# A nanobody against a Ruminobacter dehydratase, one mutation at a time

Our starting design was a 120-residue nanobody that sat against helices, loops and a strand of its target, the 3-hydroxymyristoyl/3-hydroxydecanoyl-(acyl carrier protein) dehydratase from Ruminobacter.

Target: MNLPDFGKSEVSENSLRIQARFPEKLDWFNGHFEYRKIFPGVGQLYVISRLAEKFFGINLNTDGVSFDTVKYNHMIFPETEAVISISVGNGSLSFVIADASDESMIYSQGKISFGK

Starting binder: QWQLVESGGGLVQAGGSLRLSCTASGFAVSDYVMAWYRQTAGNEREWVAFIFPDGLLIYAKSVKGRFTISRDNAKNTVYLQMNSLKPEDTAVYYCATINGSSGSGGASHWGQGTPVTVSS

Co-folded model of the target and the binder:
């Protein structure tokens, strides 16, 4: 239960666009302070890392991955429907998590750097 | 009662190394996302490294290649090996665990912190 429910994907040589729903039952939504549940930033980094490994073959086992400053613009609440976009180029990978019904609404964005 | 106790901080010259330890009680470090954060004066805590139950390692770009997060499940301990230390690495280092949502930050439990000073 560590990954959202993935839907339709569009894959090219250097990009991925995939639908994702964040069901309330995800372990990421459990916590002590349940004023309002959110999908935490570390969970978003985990999701992006696993998609990068699956679709672009990035090796997570030898050196791990590094993230540049990640920008968290809006909270992801239970049952949020999002589109995750990943673009690969020049030794890095960029990601955006946006709302499925209004892609101008950005939940988070950032970059993974490979190697050194 | 979940507790995290950091140790290993101190004063070191630039280019040197330190190993931080974080011993957990009340839960198994292998079952949760474990993290190192650091805080410099006047700033919010920033994450440095994560180790996930399935072994995924995530680093901040500023430390990648110099710092290594690891764990010893038999000792219920998480480590941060810090090499090639720079004055910019001077901070209080905190061990943390993520046990679900508690707001935008994600960390649910914190250690007391262990200070690290890197002199030039």
């Amino acid at each position: 239960m560590n990954l959202p429910d993935f839907g339709k994907s569009e894959v090219s040589e250097n990009s991925l666009r995939i639908q994702a729903r964040f069901p309330e039952k995800l372990d990421w939504f459990n916590g002590h302070f349940e004023y309002r549940k959110i999908f935490p930033g570390v969970g978003q980094l985990y999701v992006i890392s696993r998609l990068a490994e699956k679709f672009f073959g990035i090796n997570l086992n030898t050196d791990g991955v590094s993230f540049d400053t990640v920008k968290y613009n809006h909270m992801i609440f239970p049952e949020t429907e999002a589109v995750i976009s990943i673009s690969v180029g020049n030794g890095s990978l960029s990601f955006v998590i946006a709302d499925a019904s209004d892609e101008s609404m950005i939940y988070s964005q950032g970059k993974i750097s490979f190697g050194k | 009662q979940w507790q995290l106790v950091e140790s290993g901080g101190g004063l070191v010259q630039a280019g040197g190394s330190l190993r931080l330890s974080c011993t957990a009680s009340g839960f198994a470090v292998s079952d949760y996302v474990m993290a190192w954060y650091r805080q410099t004066a006047g700033n919010e805590r920033e994450w440095v490294a994560f180790i996930f139950p399935d072994g995924l390692l995530i680093y901040a770009k500023s430390v990648k290649g110099r710092f290594t997060i690891s764990r010893d499940n038999a000792k219920n301990t998480v480590y941060l090996q810090m090499n090639s230390l720079k004055p910019e690495d001077t901070a209080v280092y905190y061990c943390a665990t993520i046990n679900g949502s508690s707001g935008s930050g994600g960390a649910s439990h914190w250690g007391q912190g262990t200070p690290v000073t890197v002199s030039s």

Every structure and outcome here was computed, not measured. Numbering runs sequentially along each chain, without an antibody scheme.

The binder's CDR2 laid F50, F52, L56 and I58 over a largely hydrophobic patch that included target W28, V42, L45 and Y46. Beside it, binder D54 formed a salt bridge with target R50, while binder L57, Y59 and K61 paired backbone to backbone with the target strand. CDR3 reached toward target W28, N30 and I38.

Each design put one mutation into the parent, meaning the best binder so far.

## 1. Y59V

Versus the parent, Y59V was predicted to bind worse. This CDR2 tyrosine had made backbone hydrogen bonds with target V65 and F67, and valine kept only the bond to V65. The side chain may therefore have helped align the backbone.

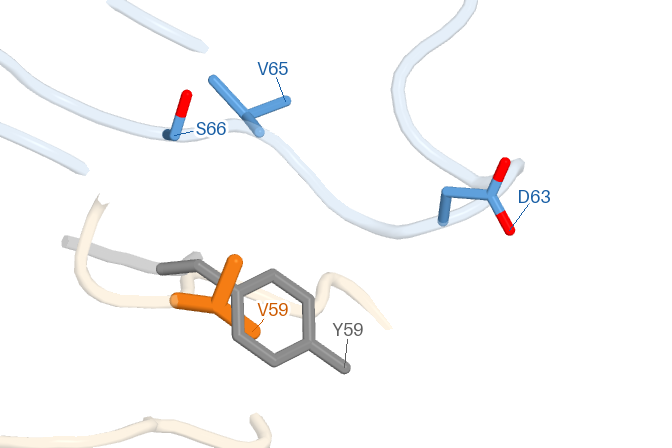
Y59V near target D63, V65 and S66, with the old side chain gray, the new one orange and target residues blue. The close-ups each come from a single predicted structure, whose polar contacts are dashed; the text counts only contacts that most of the models share.

## 2. G103P

The binder bearing G103P stuck better than the parent in the prediction, and was carried forward. Both residues only grazed target I38 from CDR3, and binder S101 lost its packing there, so the contacts did not explain the gain. Perhaps proline steadied a flexible loop.

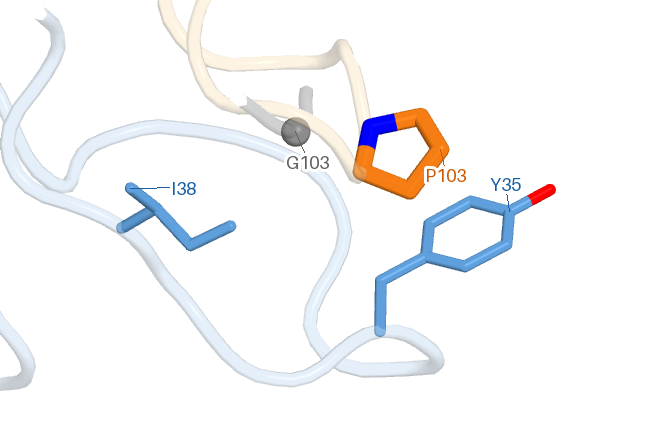
G103P with target Y35 and I38.

## 3. P103Y

With P103Y included, the binder was expected to track the parent closely. Tyrosine, like proline, merely brushed target I38. Since such different residues fared alike, losing glycine's flexibility may have been what mattered. Proline stayed.

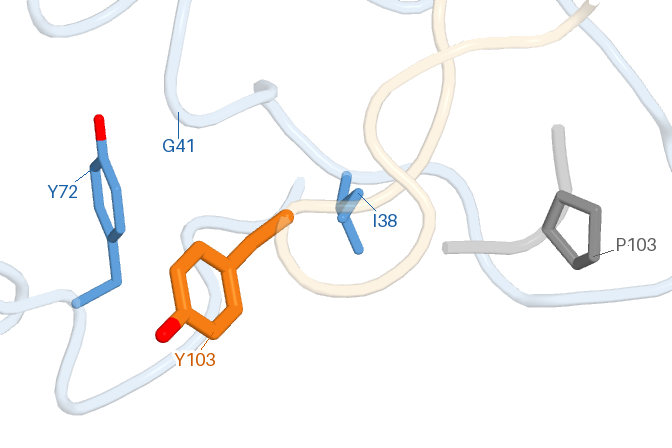
P103Y with target I38, G41 and Y72, the old binder laid onto the new pose.

## 4. G105D

The G105D variant's predicted engagement with the target faded. This CDR3 glycine had hardly touched target P40 and G41; aspartate hydrogen-bonded to the G41 backbone and rested against G41 and target Y72. Those contacts may not have repaid the cost of partly burying a charge.

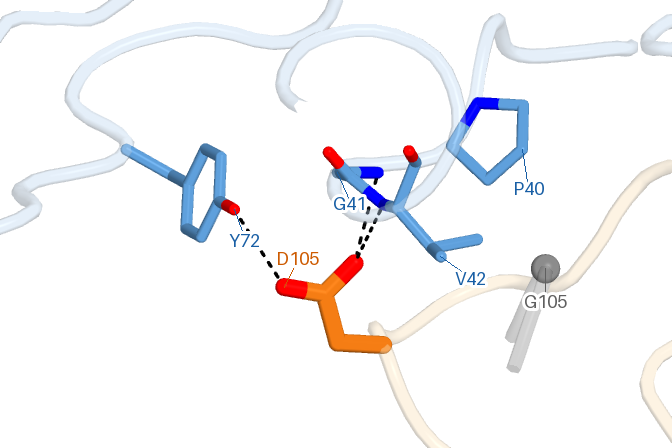
G105D with target P40, G41, V42 and Y72, the old binder laid onto the new pose.

## 5. F50M

Introducing F50M sharply decreased the computed affinity. Both side chains met target V42 from CDR2, so the partner was unchanged. A flat, rigid ring plausibly filled that space better than flexible methionine.

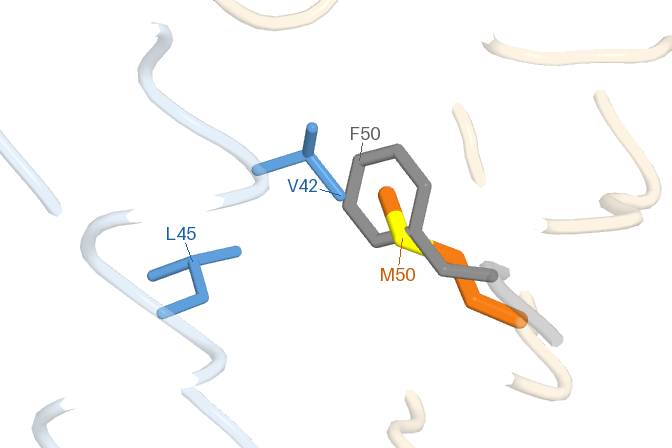
F50M with target V42 and L45.

## 6. D54A

When D54A entered the parent, predicted binding was greatly weakened. The CDR2 aspartate had leaned on and hydrogen-bonded to target Y46, besides pairing with target R50. Alanine could supply neither polar interaction, a likely cause, although the variant had no reliable pose to inspect.

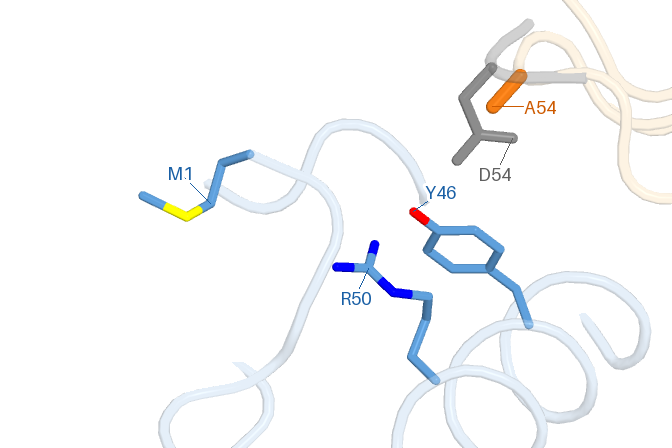
D54A with target M1, Y46 and R50.

## 7. I98R

Against the parent, I98R was modelled as binding better, and this design became the new parent. In CDR3, isoleucine had touched target V42. Arginine instead lay against target P40 and hydrogen-bonded to the backbone of target W28, suggesting that a long side chain with a donor at its tip suited this spot.

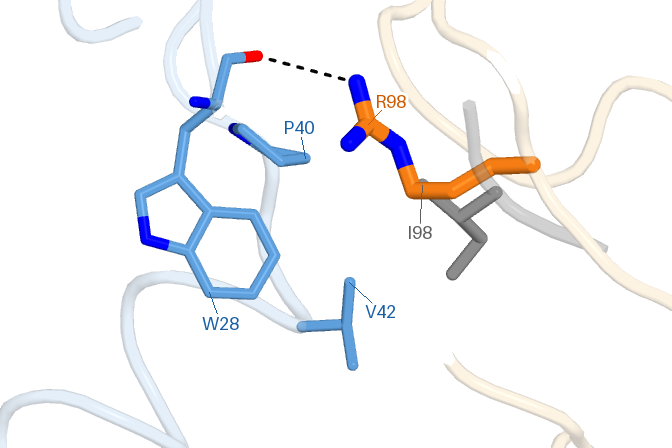
I98R with target W28, P40 and V42.

## 8. Y59V

The binder bearing Y59V, now alongside R98 and P103, was predicted to stick far worse than its parent. Valine touched target S66 but again lost the backbone bond to target F67. Binder K61 also lost its bond to F67, and binder K64 left target V65, as though the strand pairing were loosening.

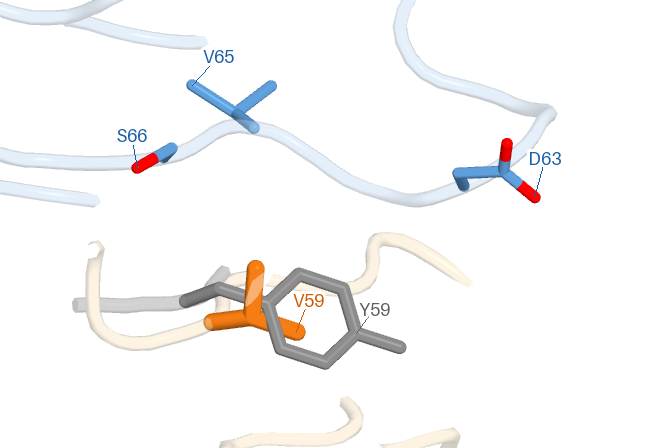
Y59V with target D63, V65 and S66.

## 9. S101D

With S101D in CDR3, expected binding roughly matched the parent's. Serine had only skimmed target H32 and F33, whereas aspartate hydrogen-bonded to the H32 backbone and pressed against F33. The closer contact brought no clear benefit, and serine remained.

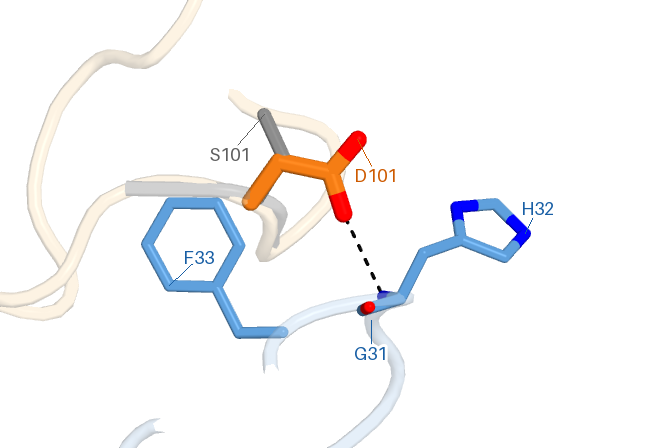
S101D with target G31, H32 and F33.

## 10. R98D

The R98D variant's modelled engagement fell steeply. Arginine's hold on target W28 and P40 vanished, and aspartate found no lasting contact. Short and negatively charged, it presumably lacked both the reach and the hydrogen-bond donor.

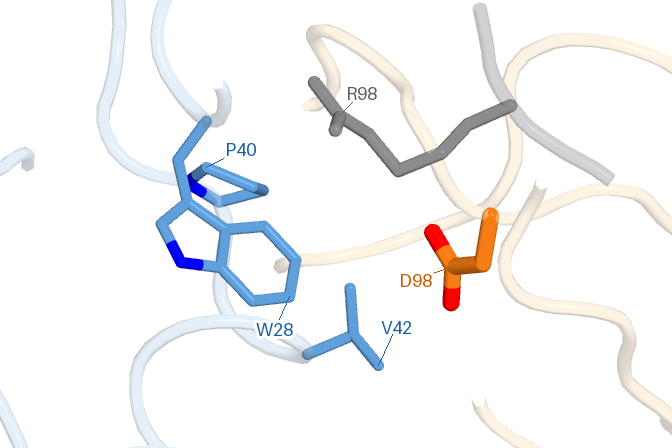
R98D with target W28, P40 and V42.

## 11. L56V

Introducing L56V increased the predicted affinity, and the mutation was kept. Valine retained leucine's contacts with target Y46 and L60 but gave up target S49. Its CDR2 neighbours gained: binder G55 made a backbone hydrogen bond to target N61, while binder L57 touched N61 and paired with the backbone of target L60. The smaller side chain may have let the two loops settle closer.

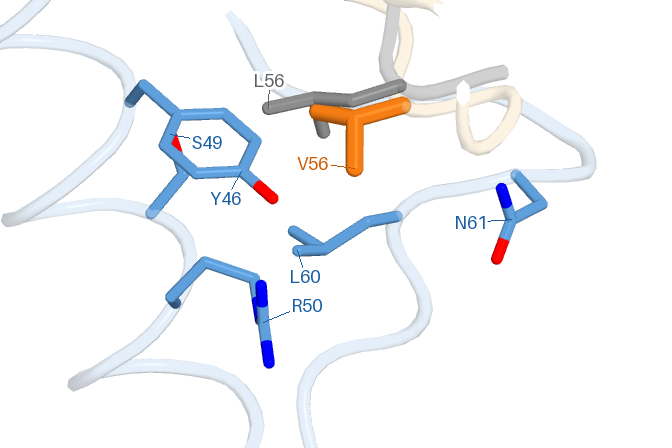
L56V with target Y46, S49, R50, L60 and N61.

## 12. D54N

When D54N was introduced, computed binding weakened drastically. Aspartate had engaged target Y46, R50 and, by now, N61; with asparagine, the binder could not be placed with confidence. Asparagine is similar in size but neutral, so together with alanine it pointed to the importance of the negative charge.

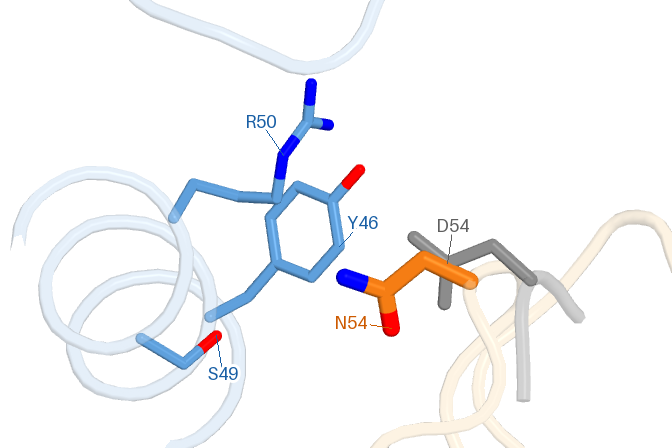
D54N with target Y46, S49 and R50.

## 13. F50Y

Compared with the parent, F50Y was predicted to bind about equally well. Tyrosine sat against target V42 as phenylalanine had, and binder S101 picked up contact with target F33. Set beside methionine, this suggested a preference for an aromatic ring. The parent kept phenylalanine.

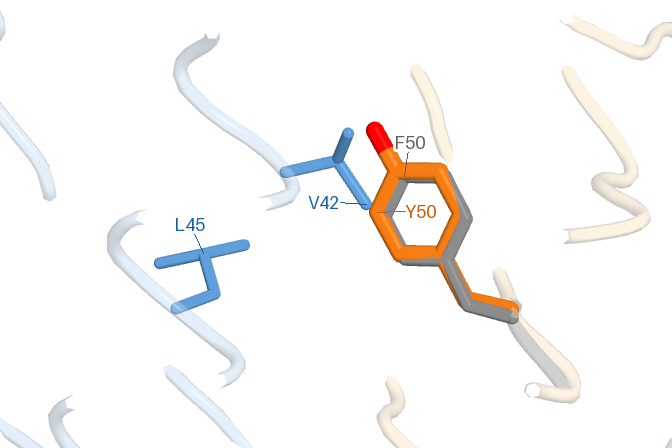
F50Y with target V42 and L45.

## 14. G100Y

The binder bearing G100Y held on less well than the parent in the model. This CDR3 glycine had lightly brushed target N30, G31 and H32. Tyrosine contacted target D27 and N30 and made a backbone bond with G31, but possibly at the expense of a loop shape that glycine allowed.

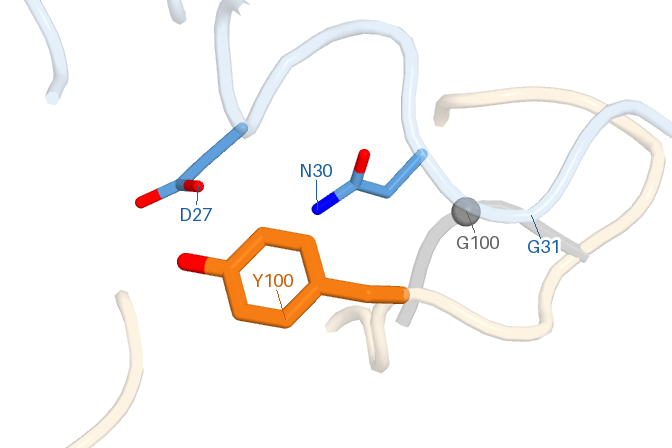
G100Y with target D27, N30 and G31.

## 15. R98K

With R98K included, the binder was expected to underperform the parent. Lysine kept the positive charge, yet lost target W28 and P40 and only grazed target V42. Charge alone apparently could not replace arginine's broad, hydrogen-bonding guanidinium group.

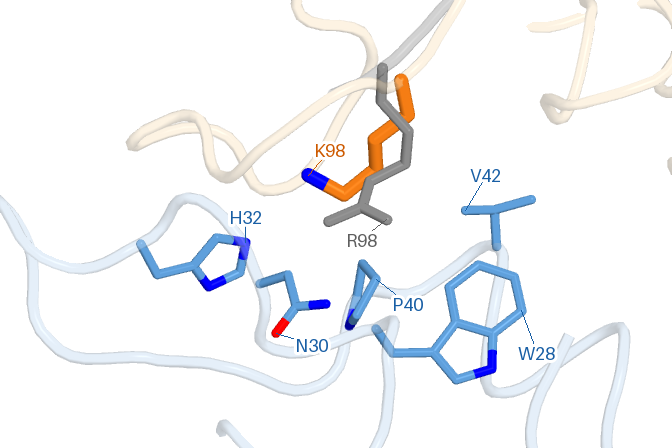
R98K with target W28, N30, H32, P40 and V42.

## 16. N99L

The N99L variant's predicted engagement dropped sharply. Asparagine had scarcely met target N30 and G31, while leucine lay against target V42. Binder S101, P103 and S108 gained contacts with target I38, Y72 and F33, respectively, and binder L57 lost target N61. The hydrophobic residue may have drawn CDR3 into a less favorable arrangement.

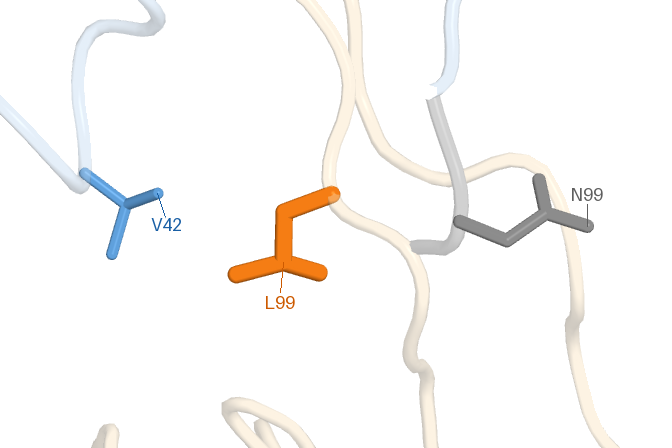
N99L with target V42, the old binder laid onto the new pose.

## 17. F52L

Introducing F52L greatly decreased the modelled affinity. This CDR2 phenylalanine had spanned target W28, V42 and Y46, and the leucine variant yielded no trustworthy pose. Leucine was probably too small, and the wrong shape, to replace a ring among aromatic neighbours.

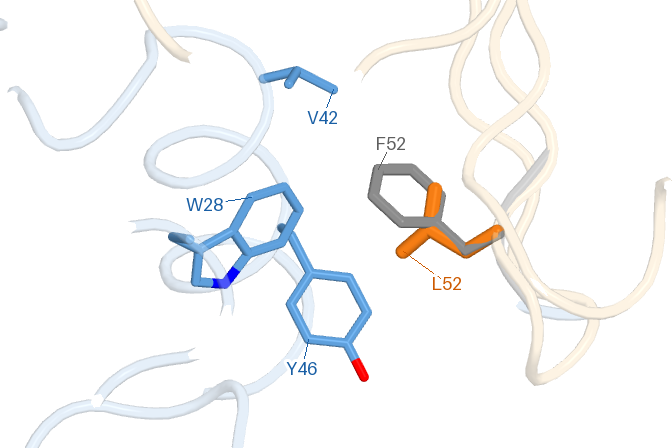
F52L with target W28, V42 and Y46, the variant laid onto the earlier design's pose.

## 18. G100L

When G100L went into the parent, predicted binding weakened. Glycine's faint contacts with target N30, G31 and H32 gave way to no stable contact at all. As with tyrosine, the loop seemed to prefer glycine's small size or flexibility.

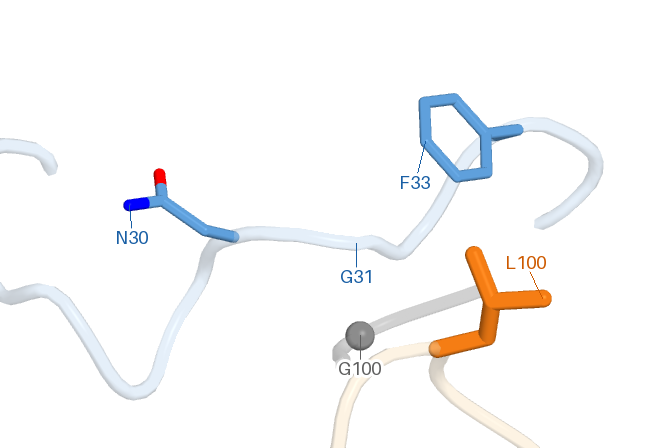
G100L with target N30, G31 and F33.

## What this target wants

The best design carried L56V, I98R and G103P. It was predicted to bind far better than the start, with a confidently modelled interface.

Final binder: QWQLVESGGGLVQAGGSLRLSCTASGFAVSDYVMAWYRQTAGNEREWVAFIFPDGVLIYAKSVKGRFTISRDNAKNTVYLQMNSLKPEDTAVYYCATRNGSSPSGGASHWGQGTPVTVSS

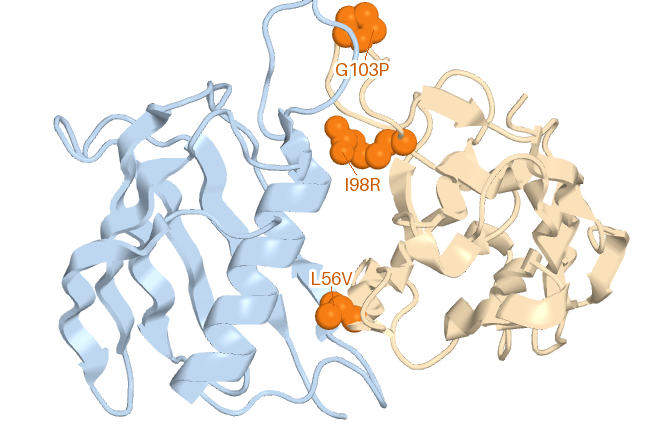
The final complex, with the target pale blue, the binder pale orange and the side chains that differ from the start as orange spheres.

So what should we take away? The predictions favored an interface built on the binder's CDR2: phenylalanine or tyrosine at 50 against target V42, phenylalanine at 52 among target W28, V42 and Y46, and aspartate at 54 facing target R50. They preferred compact valine to leucine at binder position 56, and tyrosine to valine at 59, along the target strand. Binder W47 and I58 covered target L45 and F67, and binder K61 paired with target D68, though these positions were never varied.

In the binder's CDR3, the predictions favored arginine at 98, reaching the backbone of target W28, then asparagine at 99, glycine at 100 and 105, and proline or tyrosine at 103.

They argued against neutralizing binder position 54, removing the rings at 50, 52 or 59, placing bulky hydrophobic residues at 99 or 100, or putting aspartate at 98 or 105. And we should be wary of contacts for their own sake: several designs gained them and were still predicted to bind worse.